# Side-chain changes in a nanobody against coenzyme PQQ synthesis protein D

The target is coenzyme PQQ synthesis protein D, a small bacterial protein involved in making the cofactor pyrroloquinoline quinone. Its site combines an exposed strand with neighbouring helices, offering backbone hydrogen bonds beside a hydrophobic patch with a charged rim.

Target sequence: MKRSEDFSLRNVGGQDILVPLGAKVLDMNALITLNATGRIVWELLAQDRSLEYLVTEVVKEFDIDEDSARGDVQAFLNELGRLGLLKT

Starting nanobody: QVQLVESGGGMVQPGGSLRLSCAASGFTFSTYEMSWVRRAPGKGPEWVSYIGRSGFLTIYADSVKGRFTISRDNAKNTLYLQMNSLKPEDTALYYCARHSLDELFVIDYWGQGTQVTVSS

Folding the sequences together gives this model.
């Protein structure tokens, strides 16, 4: 799994915002933001990563149990996929 | 039975703040994506904000970006909307809305709404 290269993460006023790049100027008049955990996962997705790798890194960073991290990361990846934010 | 009960609305002057709450019951709150939707007088529904099941991903309409913050507490089955720097155009009935598990971007339940009125 790898993030789409059509978006860049920007911190604006303390919020992490996904900004469309280049020809992706048309959006649905919506701004996409990530919390701290979502930002870490998004940054790791600059390279192709397995679910297991992402879960391991989240557990290391946020001191949460592995079953919770797996559920949360899987849900986030599904949400990113539905929004077209993952590379096809 | 599914219930969504909004609260925290009221009257406030421009520039003011309000915090809306939505108490969810009758379903497993933590498995559902959630939204706030508002309906201004004489207008159709306007989507305001979205939050993913775990809160990693939040999305805001341009009209509220930087002023509103959506959040959830899955342990308390509660959805929140922090509304800052309120403007007269934010006047609306605000609904807590649950997304369908089966159909993309379809709302299958919403509450009765809580009224927000912003005027001097």
């Amino acid at each position: 799994m790898k993030r789409s290269e059509d978006f860049s993460l920007r911190n604006v006023g303390g919020q992490d915002i996904l900004v469309p790049l280049g020809a992706k100027v048309l959006d649905m008049n919506a701004l996409i933001t990530l919390n701290a955990t979502g930002r870490i996962v998004w940054e790791l997705l600059a390279q192709d990563r397995s679910l297991e790798y992402l879960v391991t890194e989240v557990v290391k960073e946020f001191d949460i149990d592995e079953d919770s991290a797996r559920g949360d990361v899987q849900a986030f990846l599904n949400e990113l996929g539905r929004l077209g934010l993952l590379k096809t | 039975q599914v219930q969504l009960v909004e609260s925290g609305g009221g009257m406030v002057q421009p520039g003011g703040s309000l915090r809306l709450s939505c108490a969810a019951s009758g379903f497993t709150f933590s498995t559902y994506e959630m939204s706030w939707v508002r309906r201004a007088p004489g207008k159709g529904p306007e989507w305001v904000s979205y939050i993913g099941r775990s809160g990693f991903l939040t999305i805001y309409a341009d009209s509220v970006k930087g002023r509103f913050t959506i959040s959830r507490d899955n342990a308390k089955n509660t959805l929140y909307l922090q509304m800052n720097s309120l403007k007269p155009e934010d006047t609306a009935l605000y609904y807590c809305a649950r997304h369908s598990l089966d159909e993309l971007f379809v709302i299958d339940y919403w509450g009765q709404g809580t009224q927000v009125t912003v005027s001097s």

Numbering runs sequentially along each chain, without an antibody scheme. At the start, the binder's CDR2 and adjoining framework follow the target from Asn29 to Asn35, while CDR1 and CDR3 reach target Arg82 and CDR3 also meets Leu83. Every change below is in the binder's CDR2. All structures here are predicted, and every outcome is computed from them rather than measured.

## Tyrosine in place of Ser54

Binder Ser54 rests against target Asp72 and hydrogen bonds to it. For tyrosine here, the predicted effect on binding is strongly unfavorable. No reliable pose emerges, but the ring may be too large to sit where the small hydroxyl does.

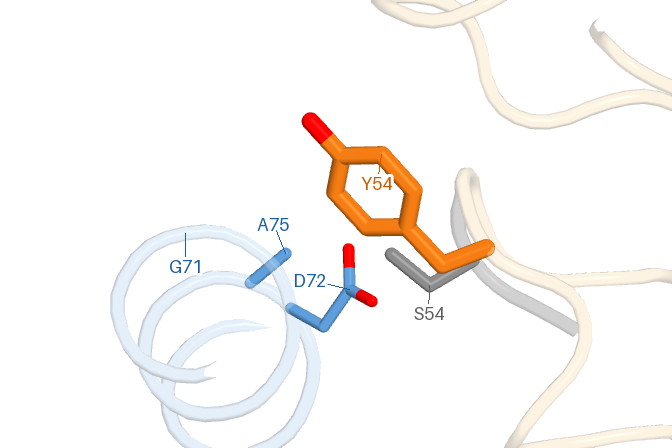
Tyrosine in place of Ser54, laid onto the earlier design's pose near target Gly71, Asp72 and Ala75, with the old side chain gray, the new one orange and target residues blue. The close-ups each come from a single predicted structure, whose polar contacts are dashed; a bond that most other predictions lack is treated as absent in the text.

## Isoleucine in place of Ser54

Isoleucine replaces the same serine beside target Asp72. Relative to the running best, it is predicted to be detrimental to binding. The binder's placement is uncertain; a branched hydrocarbon is presumably a poor neighbour for a carboxylate.

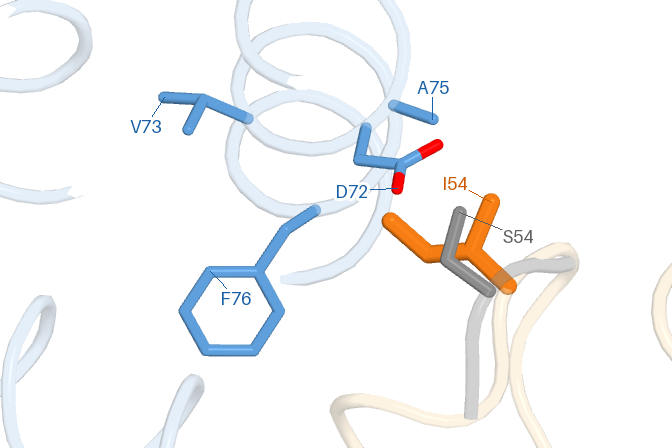
Isoleucine in place of Ser54, with target Asp72, Val73, Ala75 and Phe76.

## Serine in place of Arg53, leucine in place of Phe56

Binder Arg53 touches target Ala75 and bonds through its backbone to Glu79. Binder Phe56 pairs its backbone with target Asn35 and lies against Thr37, Gly38, Asp72, Val73 and Phe76. With serine and leucine in their respective places, the complex is expected to be much less stable. There is no trustworthy pose, and this variant cannot separate the two changes.

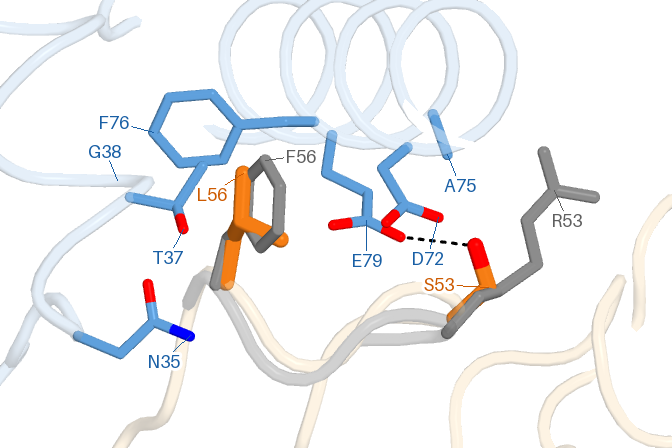
Serine in place of Arg53 and leucine in place of Phe56, with target Asn35, Asp72, Ala75, Phe76 and Glu79.

## Tyrosine in place of Gly55

The backbone of binder Gly55 hydrogen bonds to target Asn35. The prediction for tyrosine here is unfavorable. The complex is poorly defined, though the loop may rely on backbone angles that glycine adopts most easily.

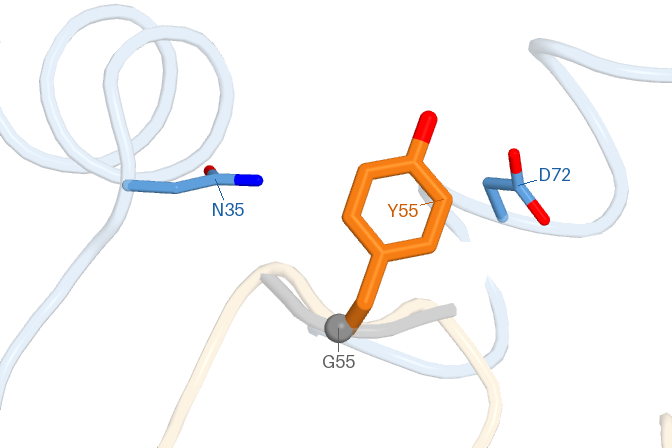
Tyrosine in place of Gly55, with target Asn35 and Asp72.

## Histidine in place of Gly52

Binder Gly52 only grazes target Glu79. Histidine here is predicted to be highly detrimental, and no convincing pose results. So slight a contact does not explain the loss; perhaps the loop has no room for a ring.

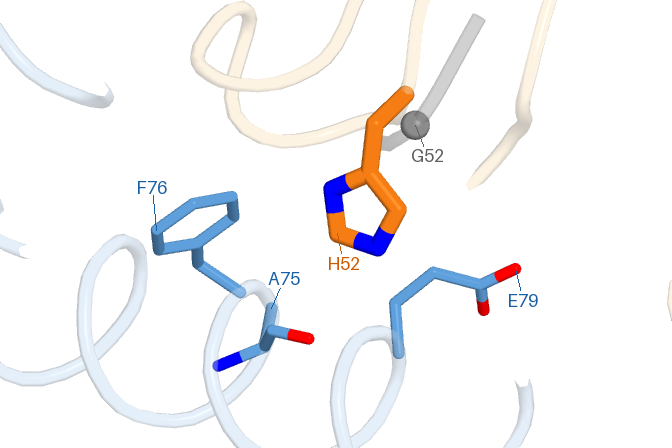
Histidine in place of Gly52, with target Ala75, Phe76 and Glu79.

## Serine in place of Thr58

Binder Thr58 hydrogen bonds to target Thr33 through both backbone and side chain. If the binder takes serine here, the complex is expected to be more stable, and this variant becomes the running best.

Only the backbone pairing with target Thr33 remains at this position, while binder Leu57 gains contact with target Ile32. Dropping the methyl group may let the strands settle together in a way that outweighs the lost hydrogen bonds.

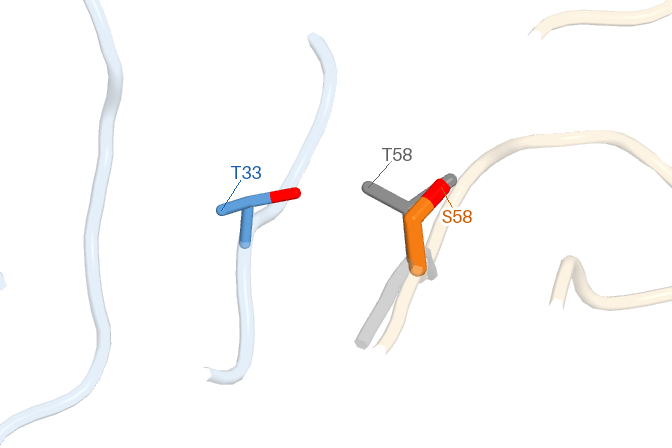
Serine in place of Thr58, with target Thr33.

## Threonine in place of Phe56, glutamate in place of Ile59

Binder Phe56 lies against the target helices, and binder Ile59 touches target Ile32 and Leu83. Together, threonine and glutamate are computed to be strongly unfavorable, leaving no dependable pose. Shrinking the aromatic residue or putting charge on the hydrophobic patch could each be responsible.

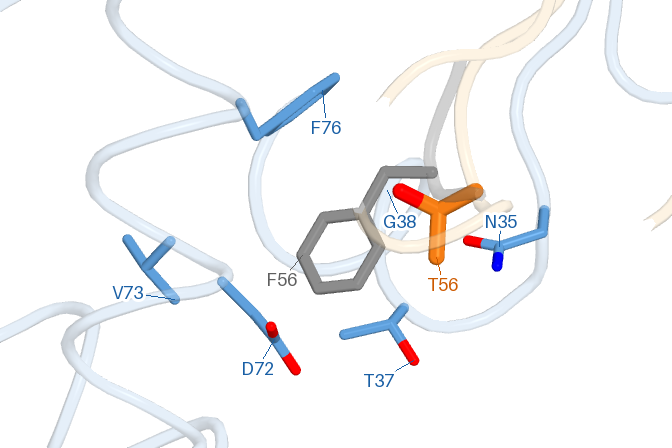
Threonine in place of Phe56, laid onto the earlier design's pose near target Asn35, Thr37, Gly38, Asp72, Val73 and Phe76.

## Valine in place of Ser58

Binder Ser58 pairs its backbone with target Thr33. Against the running best, valine is predicted to be very detrimental. The binder finds no clear placement. Valine has roughly the shape of the earlier threonine without its hydroxyl, which suggests that polarity matters here.

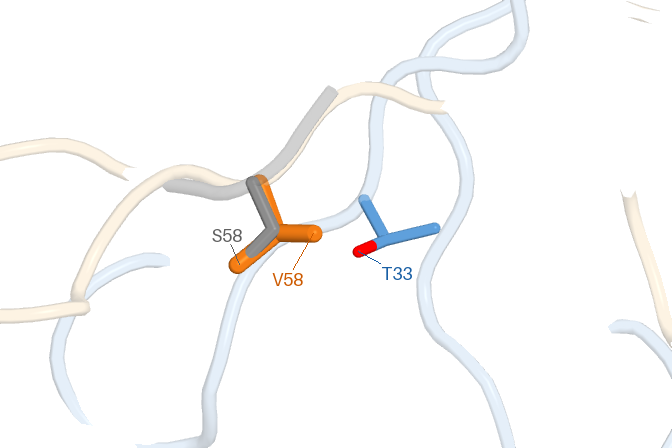
Valine in place of Ser58, with target Thr33.

## Phenylalanine in place of Ile59

Binder Ile59 sits against target Ile32 and Leu83. With phenylalanine, the modelled complex is far less stable and its geometry uncertain. Hydrophobicity alone seems insufficient, since a broad, rigid ring may not fit where an aliphatic chain does.

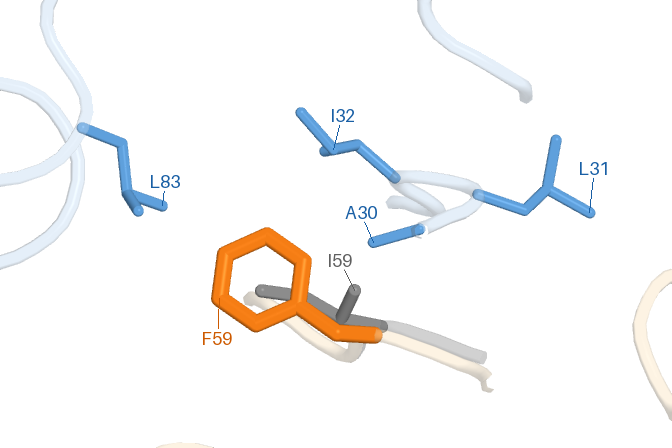
Phenylalanine in place of Ile59, with target Ala30, Leu31, Ile32 and Leu83.

## Alanine in place of both Gly52 and Ser58

Binder Gly52 brushes target Glu79, and binder Ser58 pairs with target Thr33. The predicted effect of two alanines is strongly unfavorable, with no reliable pose. Crowding at position 52 and loss of polarity at 58 are both plausible causes, and neither is isolated.

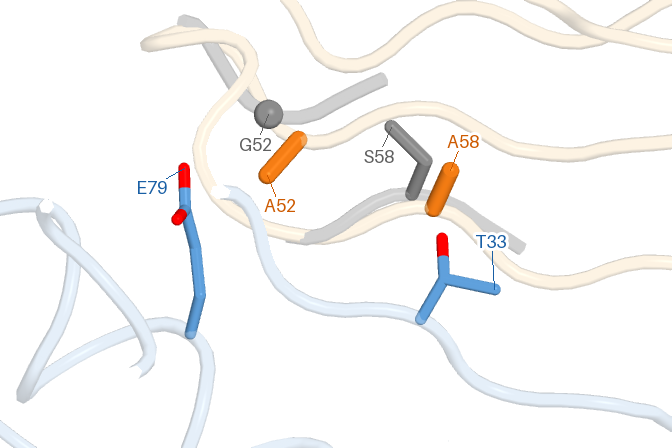
Alanine in place of Gly52 and Ser58, with target Thr33 and Glu79.

## Methionine in place of Phe56, isoleucine in place of Leu57

Binder Phe56 lies between the helices carrying target Gly38 and Phe76, while binder Leu57 now touches target Ile32, Leu34, Phe76 and Leu83. Methionine and isoleucine together are predicted to benefit binding, and both join Ser58 in the running best.

Met56 keeps the backbone bond to target Asn35 and most of the ring's contacts, giving up Val73 and adding packing against Asn35. Ile57 lets go of target Leu83 but keeps the rest. Elsewhere, binder Glu33 comes against target Glu79, and binder Ser54 loses its hydrogen bond to target Asp72. The pair may follow the hydrophobic surface better, though neither change can take the credit alone.

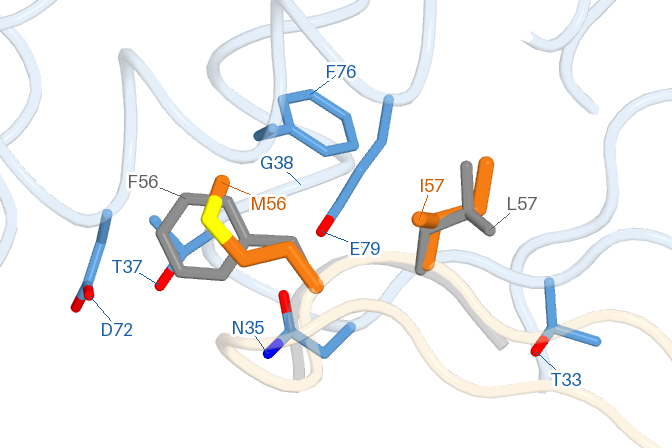
Methionine in place of Phe56 and isoleucine in place of Leu57, with target Thr33, Asn35, Gly38, Asp72 and Phe76.

## Phenylalanine in place of Ser58

Binder Ser58 still pairs with target Thr33. Given phenylalanine here, the complex is expected to be much less stable. No settled pose is available, but the result again suggests that a nonpolar side chain suits this position poorly.

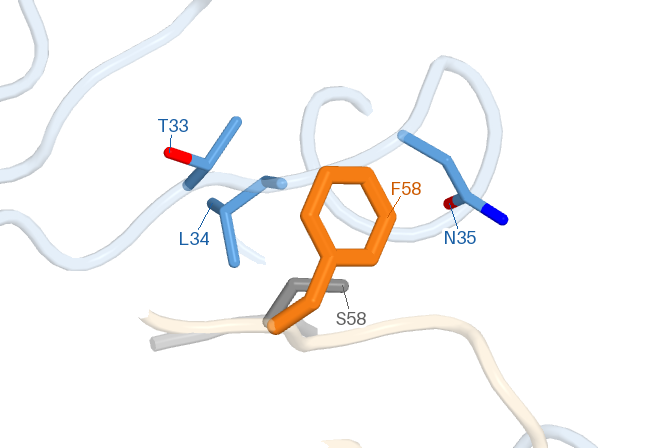
Phenylalanine in place of Ser58, with target Thr33, Leu34 and Asn35.

## Valine in place of Gly55

Binder Gly55 offers a backbone hydrogen bond to target Asn35. The computed effect of valine is unfavorable. That bond survives, but binder Ser54 moves from target Asp72 toward Ala75, Phe76 and Glu79, and binder Tyr60 loses its packing against target Leu31. Replacing glycine probably reshapes the loop and disturbs its neighbours.

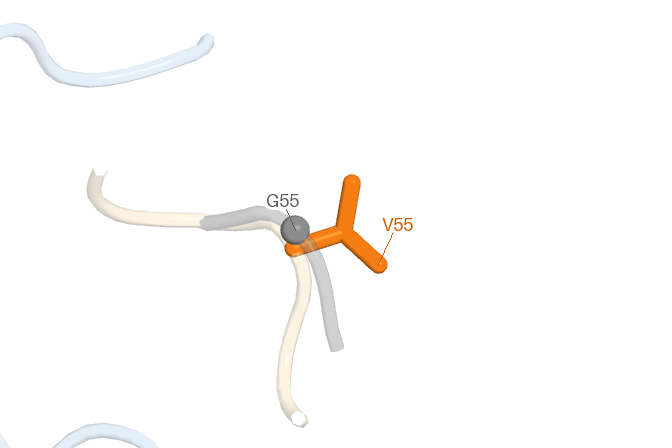
Valine in place of Gly55, with no target residue close enough to be drawn.

## Serine in place of Arg53

Binder Arg53 leans on target Ala75, its backbone bonded to Glu79. Serine, this time alone, is predicted to be beneficial and is carried into the running best.

Ser53 keeps the backbone bond and adds a side-chain hydrogen bond to target Glu79, while binder Tyr50 gains contact with target Leu83. A short hydroxyl seems better placed for this carboxylate than arginine, which shows no salt bridge to it. This casts suspicion on Leu56 in the earlier paired change, although the surrounding sequence now differs.

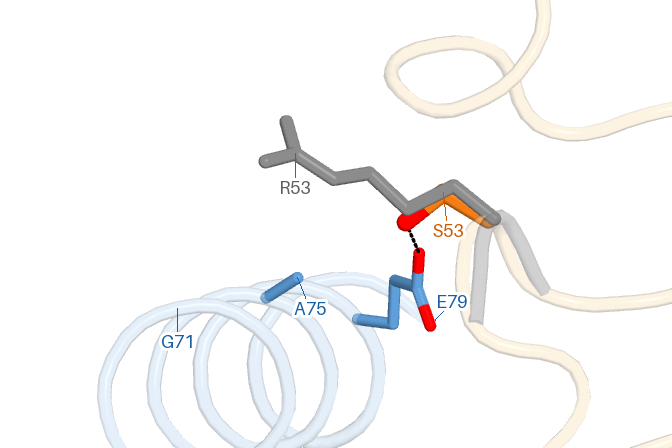
Serine in place of Arg53, with target Gly71, Ala75 and Glu79.

## Lysine in place of Met56

Binder Met56 nestles among target Asn35, Thr37, Gly38, Asp72 and Phe76. With lysine, the complex is predicted to be far less stable and has no well-defined pose. The chains are similarly long and flexible, so burying a charge is the likely cost, even with target Asp72 nearby.

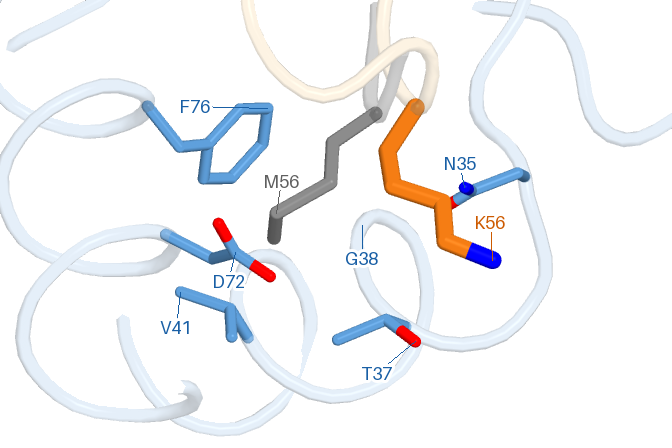
Lysine in place of Met56, laid onto the earlier design's pose near target Asn35, Thr37, Gly38, Val41, Asp72 and Phe76.

## Histidine in place of Ser58

Binder Ser58 meets target Thr33 through its backbone. Histidine is predicted to be about neutral for binding, so the running best keeps serine. His58 preserves the pairing, adds hydrogen bonds to target Thr33 and touches Leu34 and Asn35. A ring can apparently fit if it is polar, though the new contacts may only repay the cost of shedding water.

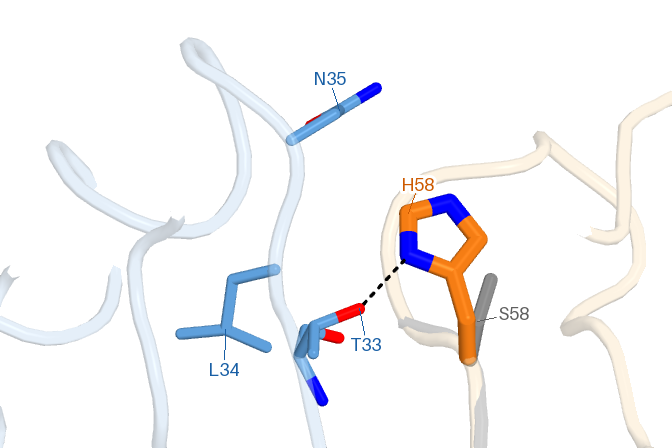
Histidine in place of Ser58, with target Thr33, Leu34 and Asn35.

## Tyrosine in place of Ile57

Binder Ile57 covers target Ile32, Leu34 and Phe76. For tyrosine, the prediction is strongly unfavorable.

Tyr57 keeps target Phe76, reaches Leu83 and hydrogen bonds to Glu79, but leaves Ile32 and Leu34. Binder Tyr50 and Ile59 lose target Leu83, and binder Tyr60 loses its packing with target Leu31, although binder Trp47 gains target Ala30. The bulky ring seems to loosen more packing than its hydrogen bond can repay.

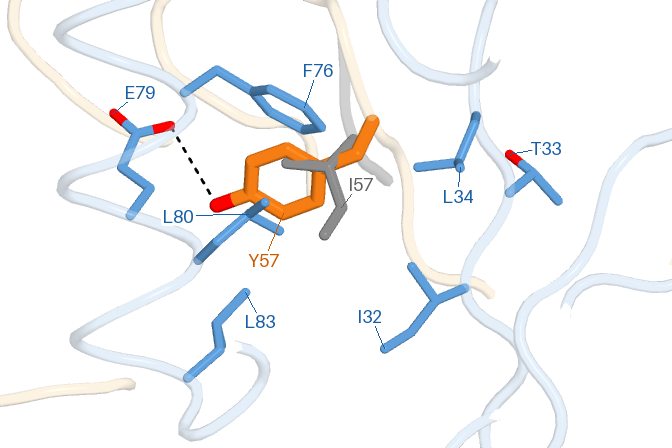
Tyrosine in place of Ile57, with target Ile32, Leu34, Phe76, Glu79 and Leu83.

## Aspartate in place of Ser53

Binder Ser53 holds target Glu79 through both backbone and hydroxyl. If the binder acquires aspartate here, the complex is expected to be much less stable. The pose is unresolved, but repulsion between neighbouring carboxylates is a reasonable explanation.

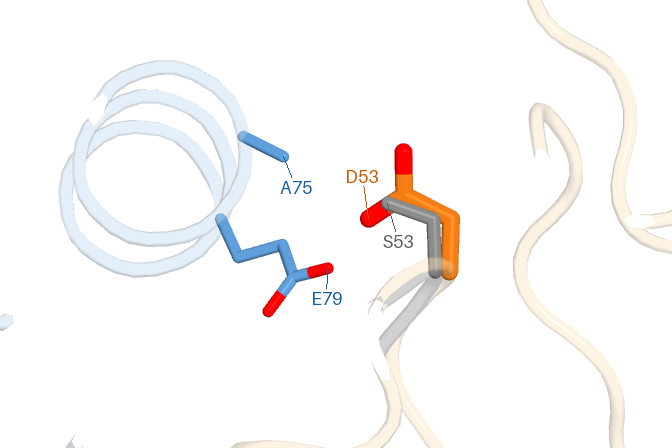
Aspartate in place of Ser53, with target Ala75 and Glu79.

## The best design and what the target wants

The best design overall has serine in place of Arg53, methionine in place of Phe56, isoleucine in place of Leu57 and serine in place of Thr58. It is predicted to bind far better than the start, with a confidently modelled interface.

Final nanobody: QVQLVESGGGMVQPGGSLRLSCAASGFTFSTYEMSWVRRAPGKGPEWVSYIGSSGMISIYADSVKGRFTISRDNAKNTLYLQMNSLKPEDTALYYCARHSLDELFVIDYWGQGTQVTVSS

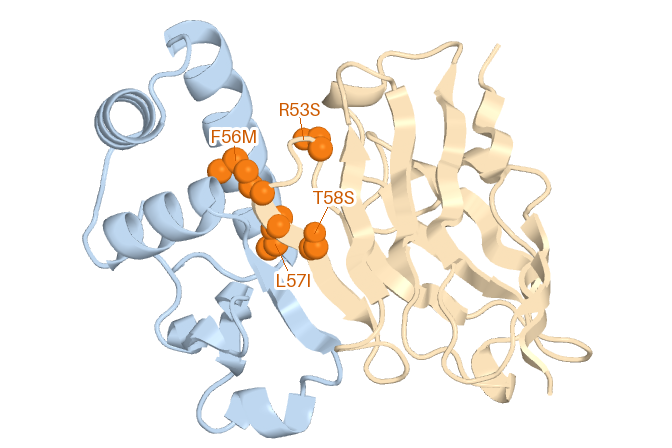
The whole final complex, with the target pale blue, the binder pale orange and side chains that differ from the start as orange spheres.

The predictions favor a binder whose backbone at positions 56, 58 and 60 pairs with target Asn35, Thr33 and Leu31. Alongside that pairing, they favor medium-sized hydrophobic side chains: Met56 against the target helices, Ile57 over target Ile32, Leu34 and Phe76, and Ile59 against target Ile32 and Leu83. Binder Glu33 forms a salt bridge with target Arg82, and binder Leu104 and Phe105 cover target Arg82 and Leu83, though no variant tests these positions.

Elsewhere in CDR2, the predictions favor small residues: glycine at 52 and 55, serine at 53 facing target Glu79, and serine at 54 beside target Asp72. Binder position 58 does best with a polar side chain, either serine or histidine. They argue against added bulk at 52, 54 and 55, negative charge at 53, positive charge at 56, aromatic rings at 57 and 59, and nonpolar side chains at 58.